Student: The target is a bacterial ferredoxin: MLFYFTGTGNCLYAAKQLESDPISIPQVIHQENLVFEDEKIGIVAPVYGHEVPSMVKEFMHKATFKTAYFYMVLTYGNRHGGAALLAKQLCAECGIEPAYINVLLMVDNWLPAFDMDEQRQIDKKVESQLDAIKADLDEGKRIISKVTEEDMAAHQGFVDRMASQPSDAWQHLLKVTEKCIGCGICAKVCPSASMRIVDGKAVHTPGNCQTCLACIHACPQNAISLTVPEKNPNARYRNEHISLQEIIKANQQA

The starting minibinder is: WDSEEDEEFYYYIFDLIEEESDDDDDVDDIIDKIEDILENDAGDYTPTQLLLLEHLIPVLEWMQ

In silico complex, binder last:
Amino acid sequence: MLFYFTGTGNCLYAAKQLESDPISIPQVIHQENLVFEDEKIGIVAPVYGHEVPSMVKEFMHKATFKTAYFYMVLTYGNRHGGAALLAKQLCAECGIEPAYINVLLMVDNWLPAFDMDEQRQIDKKVESQLDAIKADLDEGKRIISKVTEEDMAAHQGFVDRMASQPSDAWQHLLKVTEKCIGCGICAKVCPSASMRIVDGKAVHTPGNCQTCLACIHACPQNAISLTVPEKNPNARYRNEHISLQEIIKANQQA
Amino acid sequence: WDSEEDEEFYYYIFDLIEEESDDDDDVDDIIDKIEDILENDAGDYTPTQLLLLEHLIPVLEWMQ
């Protein structure tokens, strides 16, 4: 049994290579009964600021996982910043003893730092990494990916800089421009119902936003942008193996 | 960070620190250039511009 969170399809692709029928966290998190039992239970999630999205944390706190083998695969695009250790700490907070935690390098969709036209051309060797992870899981290996002092120092530096920001500094990261035609695709790909169509235009509500950028990347009019500069505002990304409809099915909130 | 003036300054800063000899600058190199500005050239900027530069560092560090 494998759960995933995805914004641009990277984690959905990874989950599909590890499990034939992966379960979308946004589609199950609001259920009244979150008790799951299987021989192996896993989570595939991206890291944002070196930690899993807040929705994934919420899911892990609410759920009961009845398994002898719990695992996590954490996707990152540049630096994992001690993500495996932070995820192990999260497991402990949730009463989970993880058997396996690993990191998976994939294309980074973070628009202030990366040009999607350039990122698309980089071979991240995703398939060979997934083959190694799948072999580890099939063998039942009990490994937590190692984290260096440099990784933890980078994370601490990031935390300190975030703590120096106003508490609402990130709540206004997205803006909808006049290019919006009200098609609703951004609302359909949003895992937290943070995009809605109001009077024929997209409106962003920041409170539950996961910062996954699914809405920006999916907009067919390029009508959603950041309030900070983007490396290339004309380049957008979706994992080449994942259709827009698959992301809608994974994330759409009724 | 709602004003057009704040946004224009961000674009100006990206243009200023973009290296024409190396268009593939790593995120860390961009952050290092901003930190150098804050440490060595702070007198060339307003207090508001310095706050925007400080905000840009964690935005660039928010990686996936």
């Amino acid at each position: 049994m494998l759960f995933y969170f995805t914004g641009t399809g990277n984690c959905l692709y990874a989950a599909k290579q590890l499990e034939s029928d992966p379960i979308s966290i946004p589609q199950v998190i609001h259920q009244e009964n979150l008790v799951f039992e299987d021989e192996k239970i896993g989570i595939v999630a991206p890291v944002y600021g070196h930690e899993v999205p807040s929705m994934v944390k919420e899911f892990m706190h609410k759920a009961t996982f009845k398994t002898a083998y719990f695992y996590m695969v954490l996707t990152y695009g540049n630096r994992h910043g001690g993500a495996a250790l932070l995820a192990k700490q999260l497991c402990a907070e949730c009463g989970i003893e993880p058997a396996y935690i690993n990191v998976l390098l994939m294309v980074d969709n973070w628009l202030p730092a990366f040009d999607m036209d350039e990122q698309r051309q980089i071979d991240k060797k995703v398939e060979s990494q997934l083959d190694a992870i799948k072999a580890d899981l099939d063998e039942g290996k009990r490994i937590i990916s190692k984290v260096t002092e440099e990784d933890m120092a980078a994370h601490q530096g990031f935390v300190d800089r975030m703590a120096s920001q106003p508490s609402d500094a990130w709540q206004h990261l997205l803006k909808v421009t006049e290019k919006c035609i009200g098609c609703g695709i951004c609302a359909k790909v949003c895992p937290s119902a943070s995009m809605r169509i109001v009077d024929g235009k997209a409106v962003h509500t920041p409170g539950n936003c996961q910062t996954c950028l699914a809405c920006i990347h999916a907009c067919p009019q390029n009508a959603i942008s950041l309030t900070v500069p983007e490396k290339n505002p004309n380049a957008r990304y979706r994992n080449e193996h994942i259709s827009l409809q698959e992301i809608i099915k994974a994330n759409q909130q009724a | 960070w709602d004003s057009e003036e704040d946004e224009e300054f961000y674009y100006y800063i990206f243009d200023l620190i973009e290296e024409e000899s190396d268009d593939d600058d790593d995120v860390d190199d961009i952050i290092d250039k901003i930190e150098d500005i804050l440490e060595n050239d702070a007198g060339d900027y307003t207090p508001t511009q310095l706050l925007l530069l400080e905000h840009l560092i964690p935005v660039l560090e928010w990686m996936q």

Tutor: All structures and binding outcomes here are computed, not measured.

Student: What do the binder swaps Glu7Lys in helix 1 and Pro58Tyr in helix 3 do?

Tutor: The prediction is essentially unchanged, so the start remains the current lead. Neither design docks reliably enough to assign contacts.

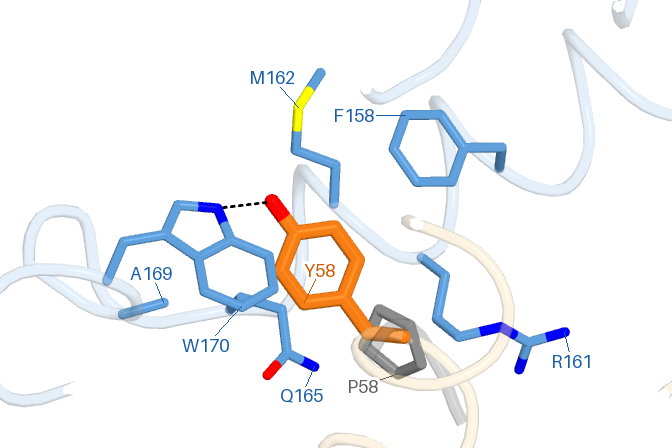
Pro58Tyr near target Phe158, Arg161 and Trp170, with the old side chain gray, the new one orange and target residues blue. Dashes in these pictures mark polar contacts in a single prediction; the text counts only contacts that most of the models share.

Student: What about Trp1His at the binder's tip, with Glu7Leu and Leu60Val?

Tutor: This candidate comes out level and is set aside. Its position on the target is still uncertain.

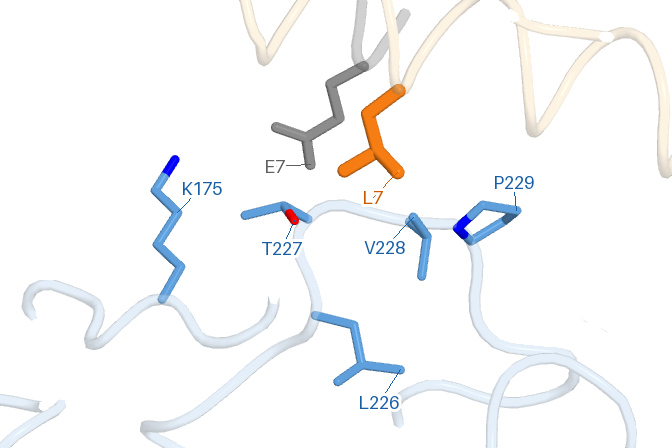
Glu7Leu near target Lys175 and Thr227.

Student: And Phe14Asp in helix 1, Asp24Ser in a loop and Glu61Lys in helix 3?

Tutor: Together they are expected to hurt. Without a dependable pose, contacts cannot say why.

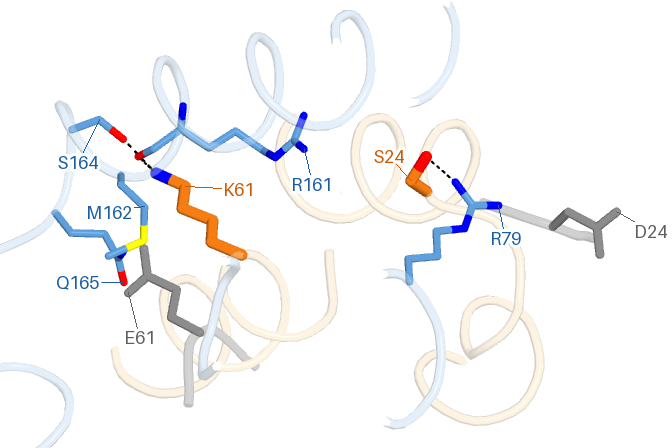
Glu61Lys and Asp24Ser with target Arg79 and Arg161, the old binder overlaid on the new pose.

Student: How do Glu54His and Ile57Arg fare in helix 3?

Tutor: They come out behind in the prediction, again with no settled placement to interpret. The start stays.

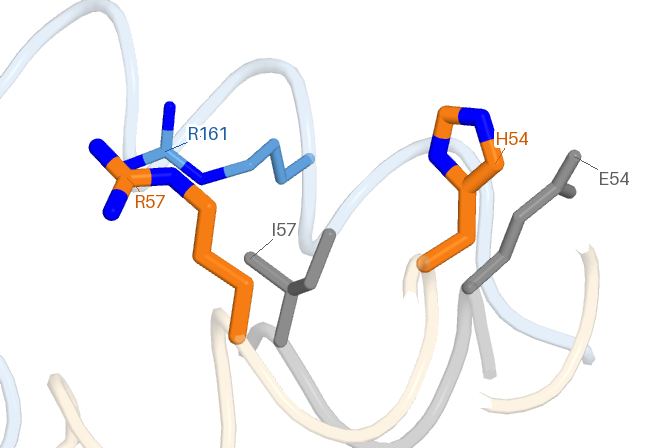
Ile57Arg and Glu54His near target Arg161.

Student: What about Trp62Tyr alone, at the end of that helix?

Tutor: Trp62 has no trustworthy contacts. The swap is a predicted gain and gives us a new current lead. Tyr62 nestles among target Tyr48, Gly49, Trp110, Phe158, Trp170 and Thr211, hydrogen bonding to Thr211. This largely aromatic pocket probably accommodates a single ring better than bulky tryptophan.

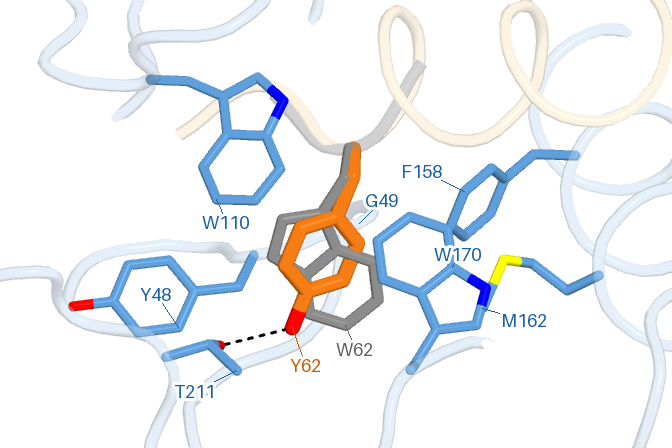
Trp62Tyr among target Tyr48, Trp110, Trp170 and Thr211.

Student: And Ser3Val, early in helix 1?

Tutor: Ser3 makes no lasting target contact. Valine is expected to help and is kept. It rests against target Thr227, plausibly adding a small nonpolar contact. Elsewhere, binder Phe14, His55 and Pro58 gain packing, while Glu35 loses its salt bridge to target Arg161.

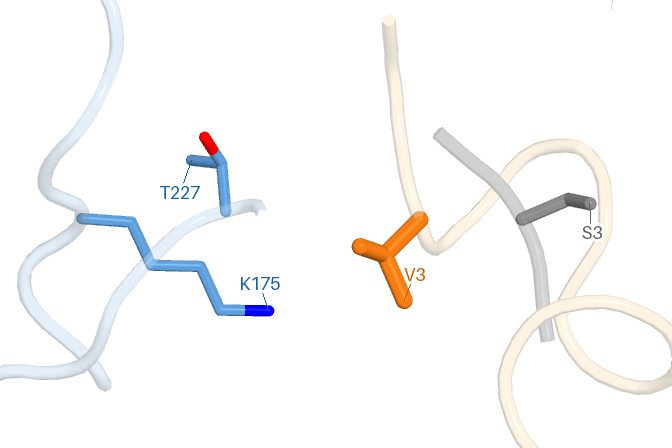
Ser3Val near target Lys175 and Thr227.

Student: What if Tyr10Met accompanies the reversal Tyr62Trp?

Tutor: Tyr10 lies against target Val228 and Pro229, and Tyr62 fills the aromatic pocket. The pair brings a predicted loss, so both tyrosines stay. The replacements keep the same packing partners, but the hydrogen bond to target Thr211 disappears. A poorer tryptophan fit would match the earlier result, though Met10 may contribute.

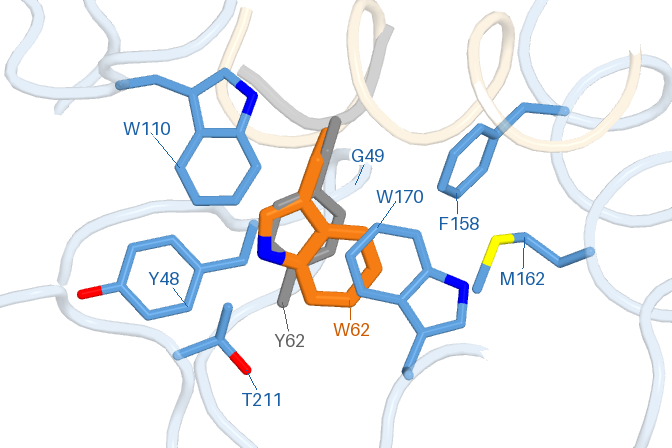
Tyr62Trp among target Tyr48, Trp110, Trp170 and Thr211.

Student: How about His55Phe with Pro58Leu in helix 3?

Tutor: His55 touches target Gln165, Ala169 and Trp170, hydrogen bonding to Gln165. Pro58 meets target Phe158, Arg161 and Met162. This candidate comes out ahead in the prediction and becomes the current lead. Phe55 keeps those neighbors without the hydrogen bond, Leu58 additionally reaches Gln165, and binder Glu35 and Glu54 form salt bridges with Arg161. Greasier side chains may suit this patch, and removing proline may steady the helix, but neither swap is isolated.

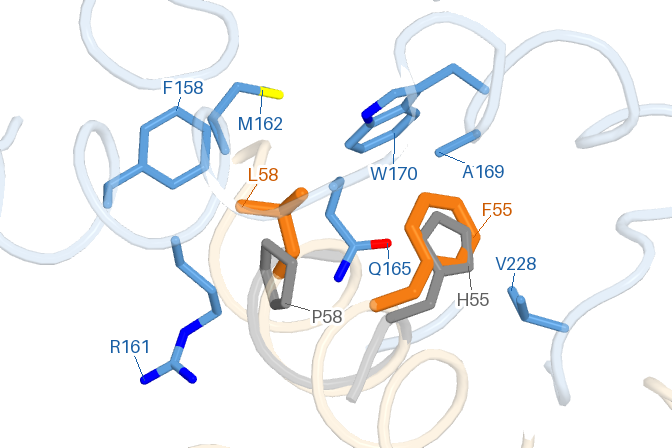
Pro58Leu and His55Phe near target Phe158, Met162, Gln165 and Trp170.

Student: What happens with Glu35Arg, Phe55Tyr and Leu60Val?

Tutor: Glu35, in helix 2, pairs with target Arg161, Phe55 covers the patch beside target Trp170, and Leu60 touches target Pro112. The predicted loss is large, and all three are dropped. Arg35 puts positive charge beside Arg161. Tyr55 hydrogen bonds to the backbone of target Ala169 but leaves Trp170, and Val60 loses Pro112. Repulsion and poorer packing could both be responsible.

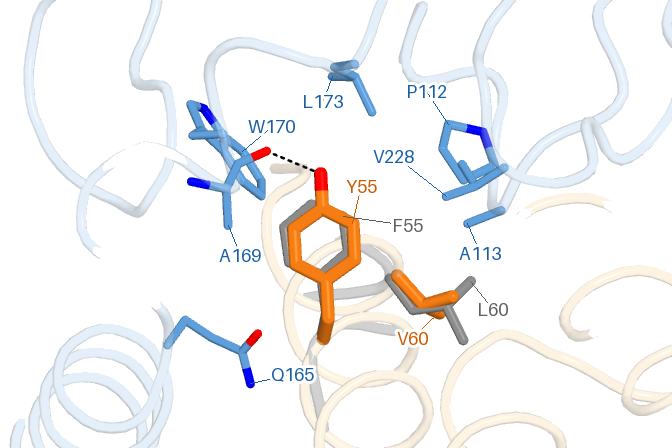
Phe55Tyr and Leu60Val near target Pro112, Ala169 and Trp170.

Student: And Leu58Glu by itself?

Tutor: Leu58 sits against target Phe158, Arg161, Met162 and Gln165. Glutamate is expected to hurt, so leucine stays. Glu58 hydrogen bonds to target Trp170 but loses Phe158 and Gln165. That bond probably cannot repay the cost of putting a charge in such oily surroundings.

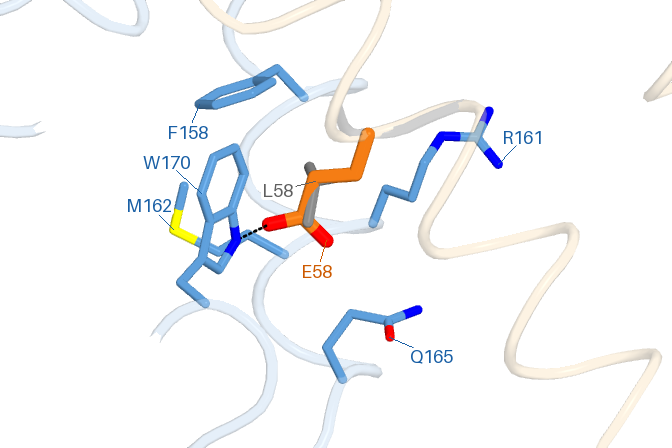
Leu58Glu near target Phe158, Met162 and Trp170.

Student: What about Tyr62Phe with Met63Gly in the binder's tail?

Tutor: Tyr62 occupies the pocket, and Met63 leans on target Tyr48 and Trp110. The prediction hardly moves, and the current lead stands. Phe62 keeps the same pocket contacts, suggesting that the ring matters more than the hydroxyl. Gly63 only grazes the target, while binder Gln64 gains a backbone hydrogen bond with target Asn78, perhaps compensating.

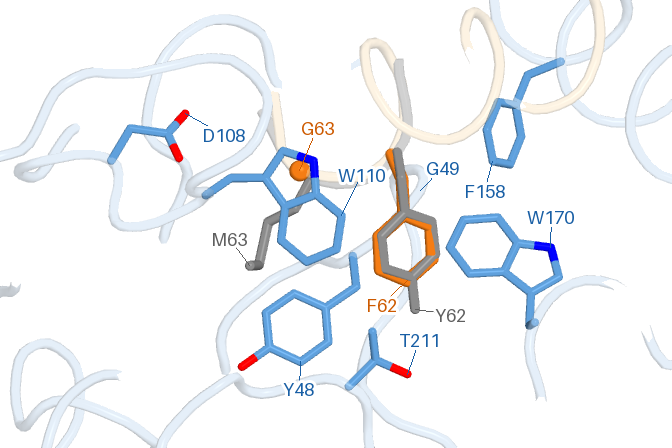
Tyr62Phe and Met63Gly near target Tyr48, Asp108 and Trp110.

Student: Does Asp28Asn in helix 2 change anything?

Tutor: Asp28 forms a salt bridge with target Arg79. The candidate ties in the prediction and is not kept. Asn28 only brushes target Asn78 and Arg79, but binder Glu61 now pairs with Arg79, which may offset the missing bridge.

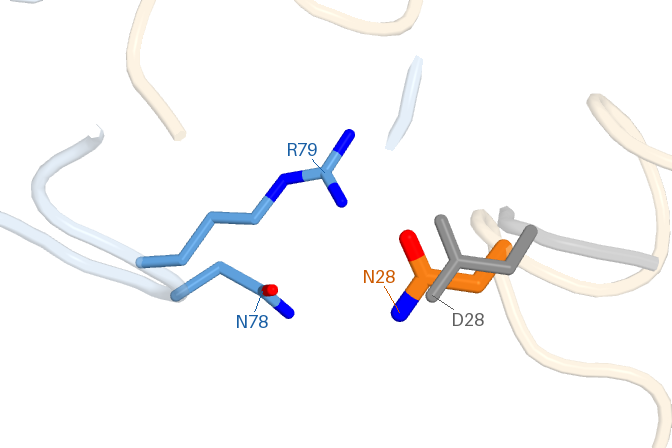
Asp28Asn beside target Asn78 and Arg79.

Student: How do Tyr11His and Leu51Arg fare?

Tutor: Tyr11 rests on target Pro229, and the backbone of Leu51 hydrogen bonds to target Gln165. The pair is expected to help, and both carry forward. Those contacts persist, while Arg51 adds packing against target Pro166 and binder Met63 reaches target Arg79. Arginine's longer reach may be useful, though His11 could share the credit.

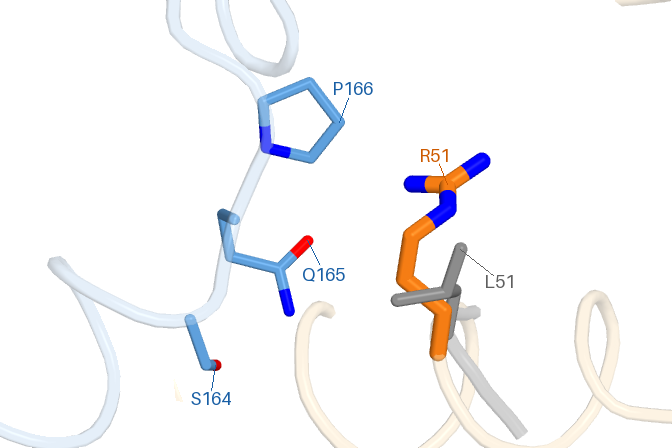
Leu51Arg near target Gln165 and Pro166.

Student: What does Tyr10Ala do?

Tutor: Tyr10 spans target Val228 and Pro229. Alanine falls behind in the prediction, so tyrosine remains. Ala10 reaches only Pro229, suggesting that this target loop needs a larger side chain to cover it.

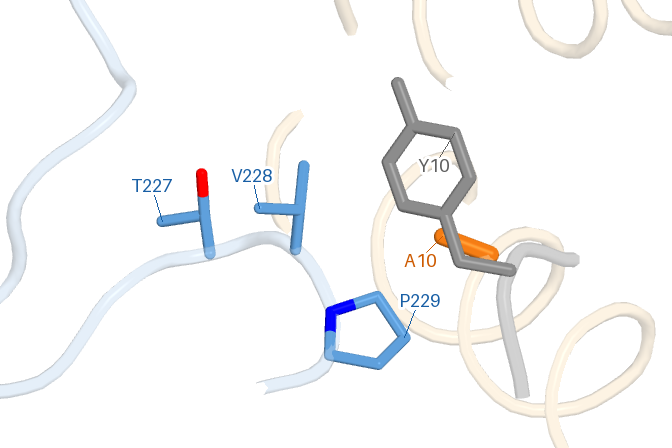
Tyr10Ala beside target Val228 and Pro229.

Student: And Glu54Asn?

Tutor: Glu54 makes a salt bridge with target Arg161. No real change is predicted, and the current lead holds. Asn54 hydrogen bonds to the same arginine, so a neutral polar partner seems sufficient.

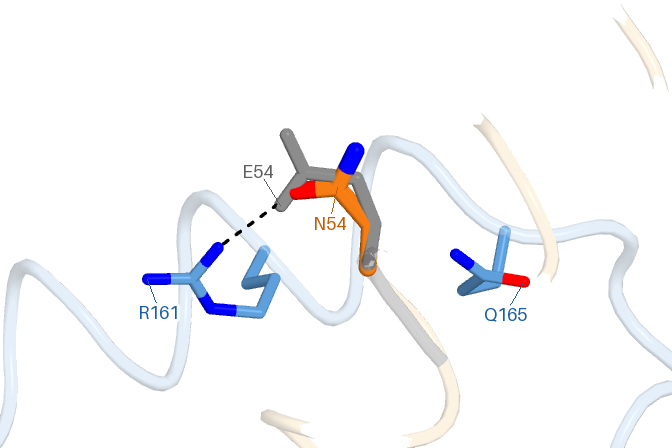
Glu54Asn near target Arg161 and Gln165.

Student: What if Phe14Ile, Glu54Asn and Met63Gly come together?

Tutor: Phe14 touches target Pro229, and Glu54 pairs with target Arg161. Met63 now lies against target Asn78, Arg79 and Phe114, with a backbone hydrogen bond to target Gly49. The combination is a predicted gain, and all three are kept.

Ile14 retains Pro229, and Asn54 both hydrogen bonds to and presses against Arg161. Gly63 gives up methionine's contacts, but binder Gln64 gains a backbone bond with Asn78, and Tyr62 regains its bond to target Thr211. Glycine may let the tail settle differently. Still, Asn54 and Gly63 each appear in earlier ties, and Ile14 is never tested alone, so the cause remains open.

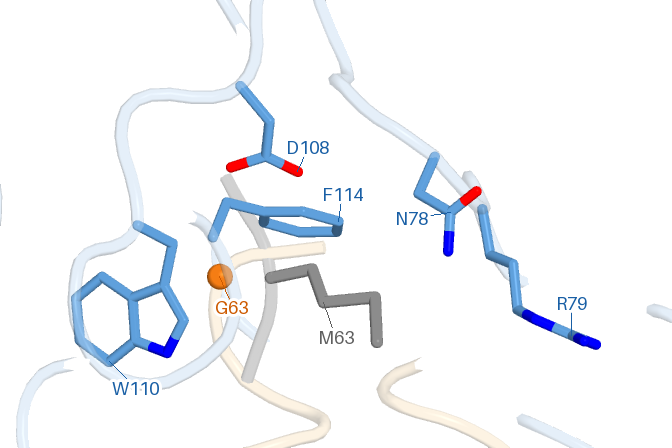
Met63Gly near target Asn78, Arg79, Trp110 and Phe114.

Student: Which design is best overall?

Tutor: That candidate, which comes out far ahead of the start in the prediction. It carries Ser3Val, Tyr11His, Phe14Ile, Leu51Arg, Glu54Asn, His55Phe, Pro58Leu, Trp62Tyr and Met63Gly.

Its sequence is: WDVEEDEEFYHYIIDLIEEESDDDDDVDDIIDKIEDILENDAGDYTPTQLRLLNFLILVLEYGQ

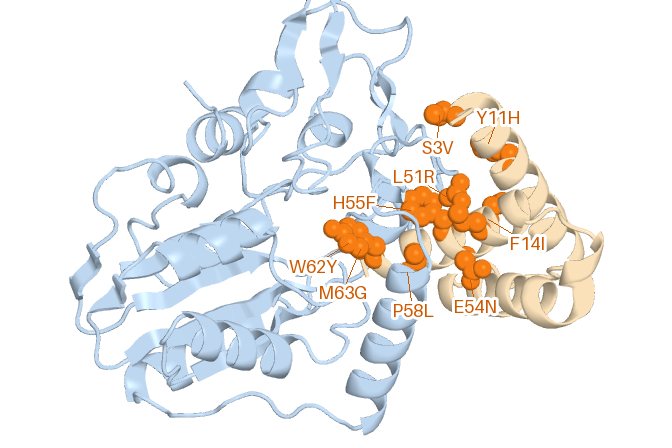
The final complex, with the target pale blue, the binder pale orange and side chains that differ from the start as orange spheres.

Student: So what does this target want from a binder?

Tutor: The predictions favor an interface centered on helix 3. Binder position 62 suits a single aromatic ring in the pocket lined by target Tyr48, Trp110, Phe158 and Trp170. Nonpolar Phe55 and Leu58 cover the adjoining patch, while Val59 and Leu60 meet target Pro112. On helix 1, valine at 3 and a large side chain at 10 are favored against the target loop from Thr227 to Pro229.

Around that core, acidic or neutral polar residues suit target Arg79 and Arg161, and glycine at 63 is compatible with a tail that bonds through its backbone. The predictions argue against tryptophan at 62, glutamate at 58 and alanine at 10. They also disfavor combining a positive charge at 35 with tyrosine at 55 and a shorter side chain at 60.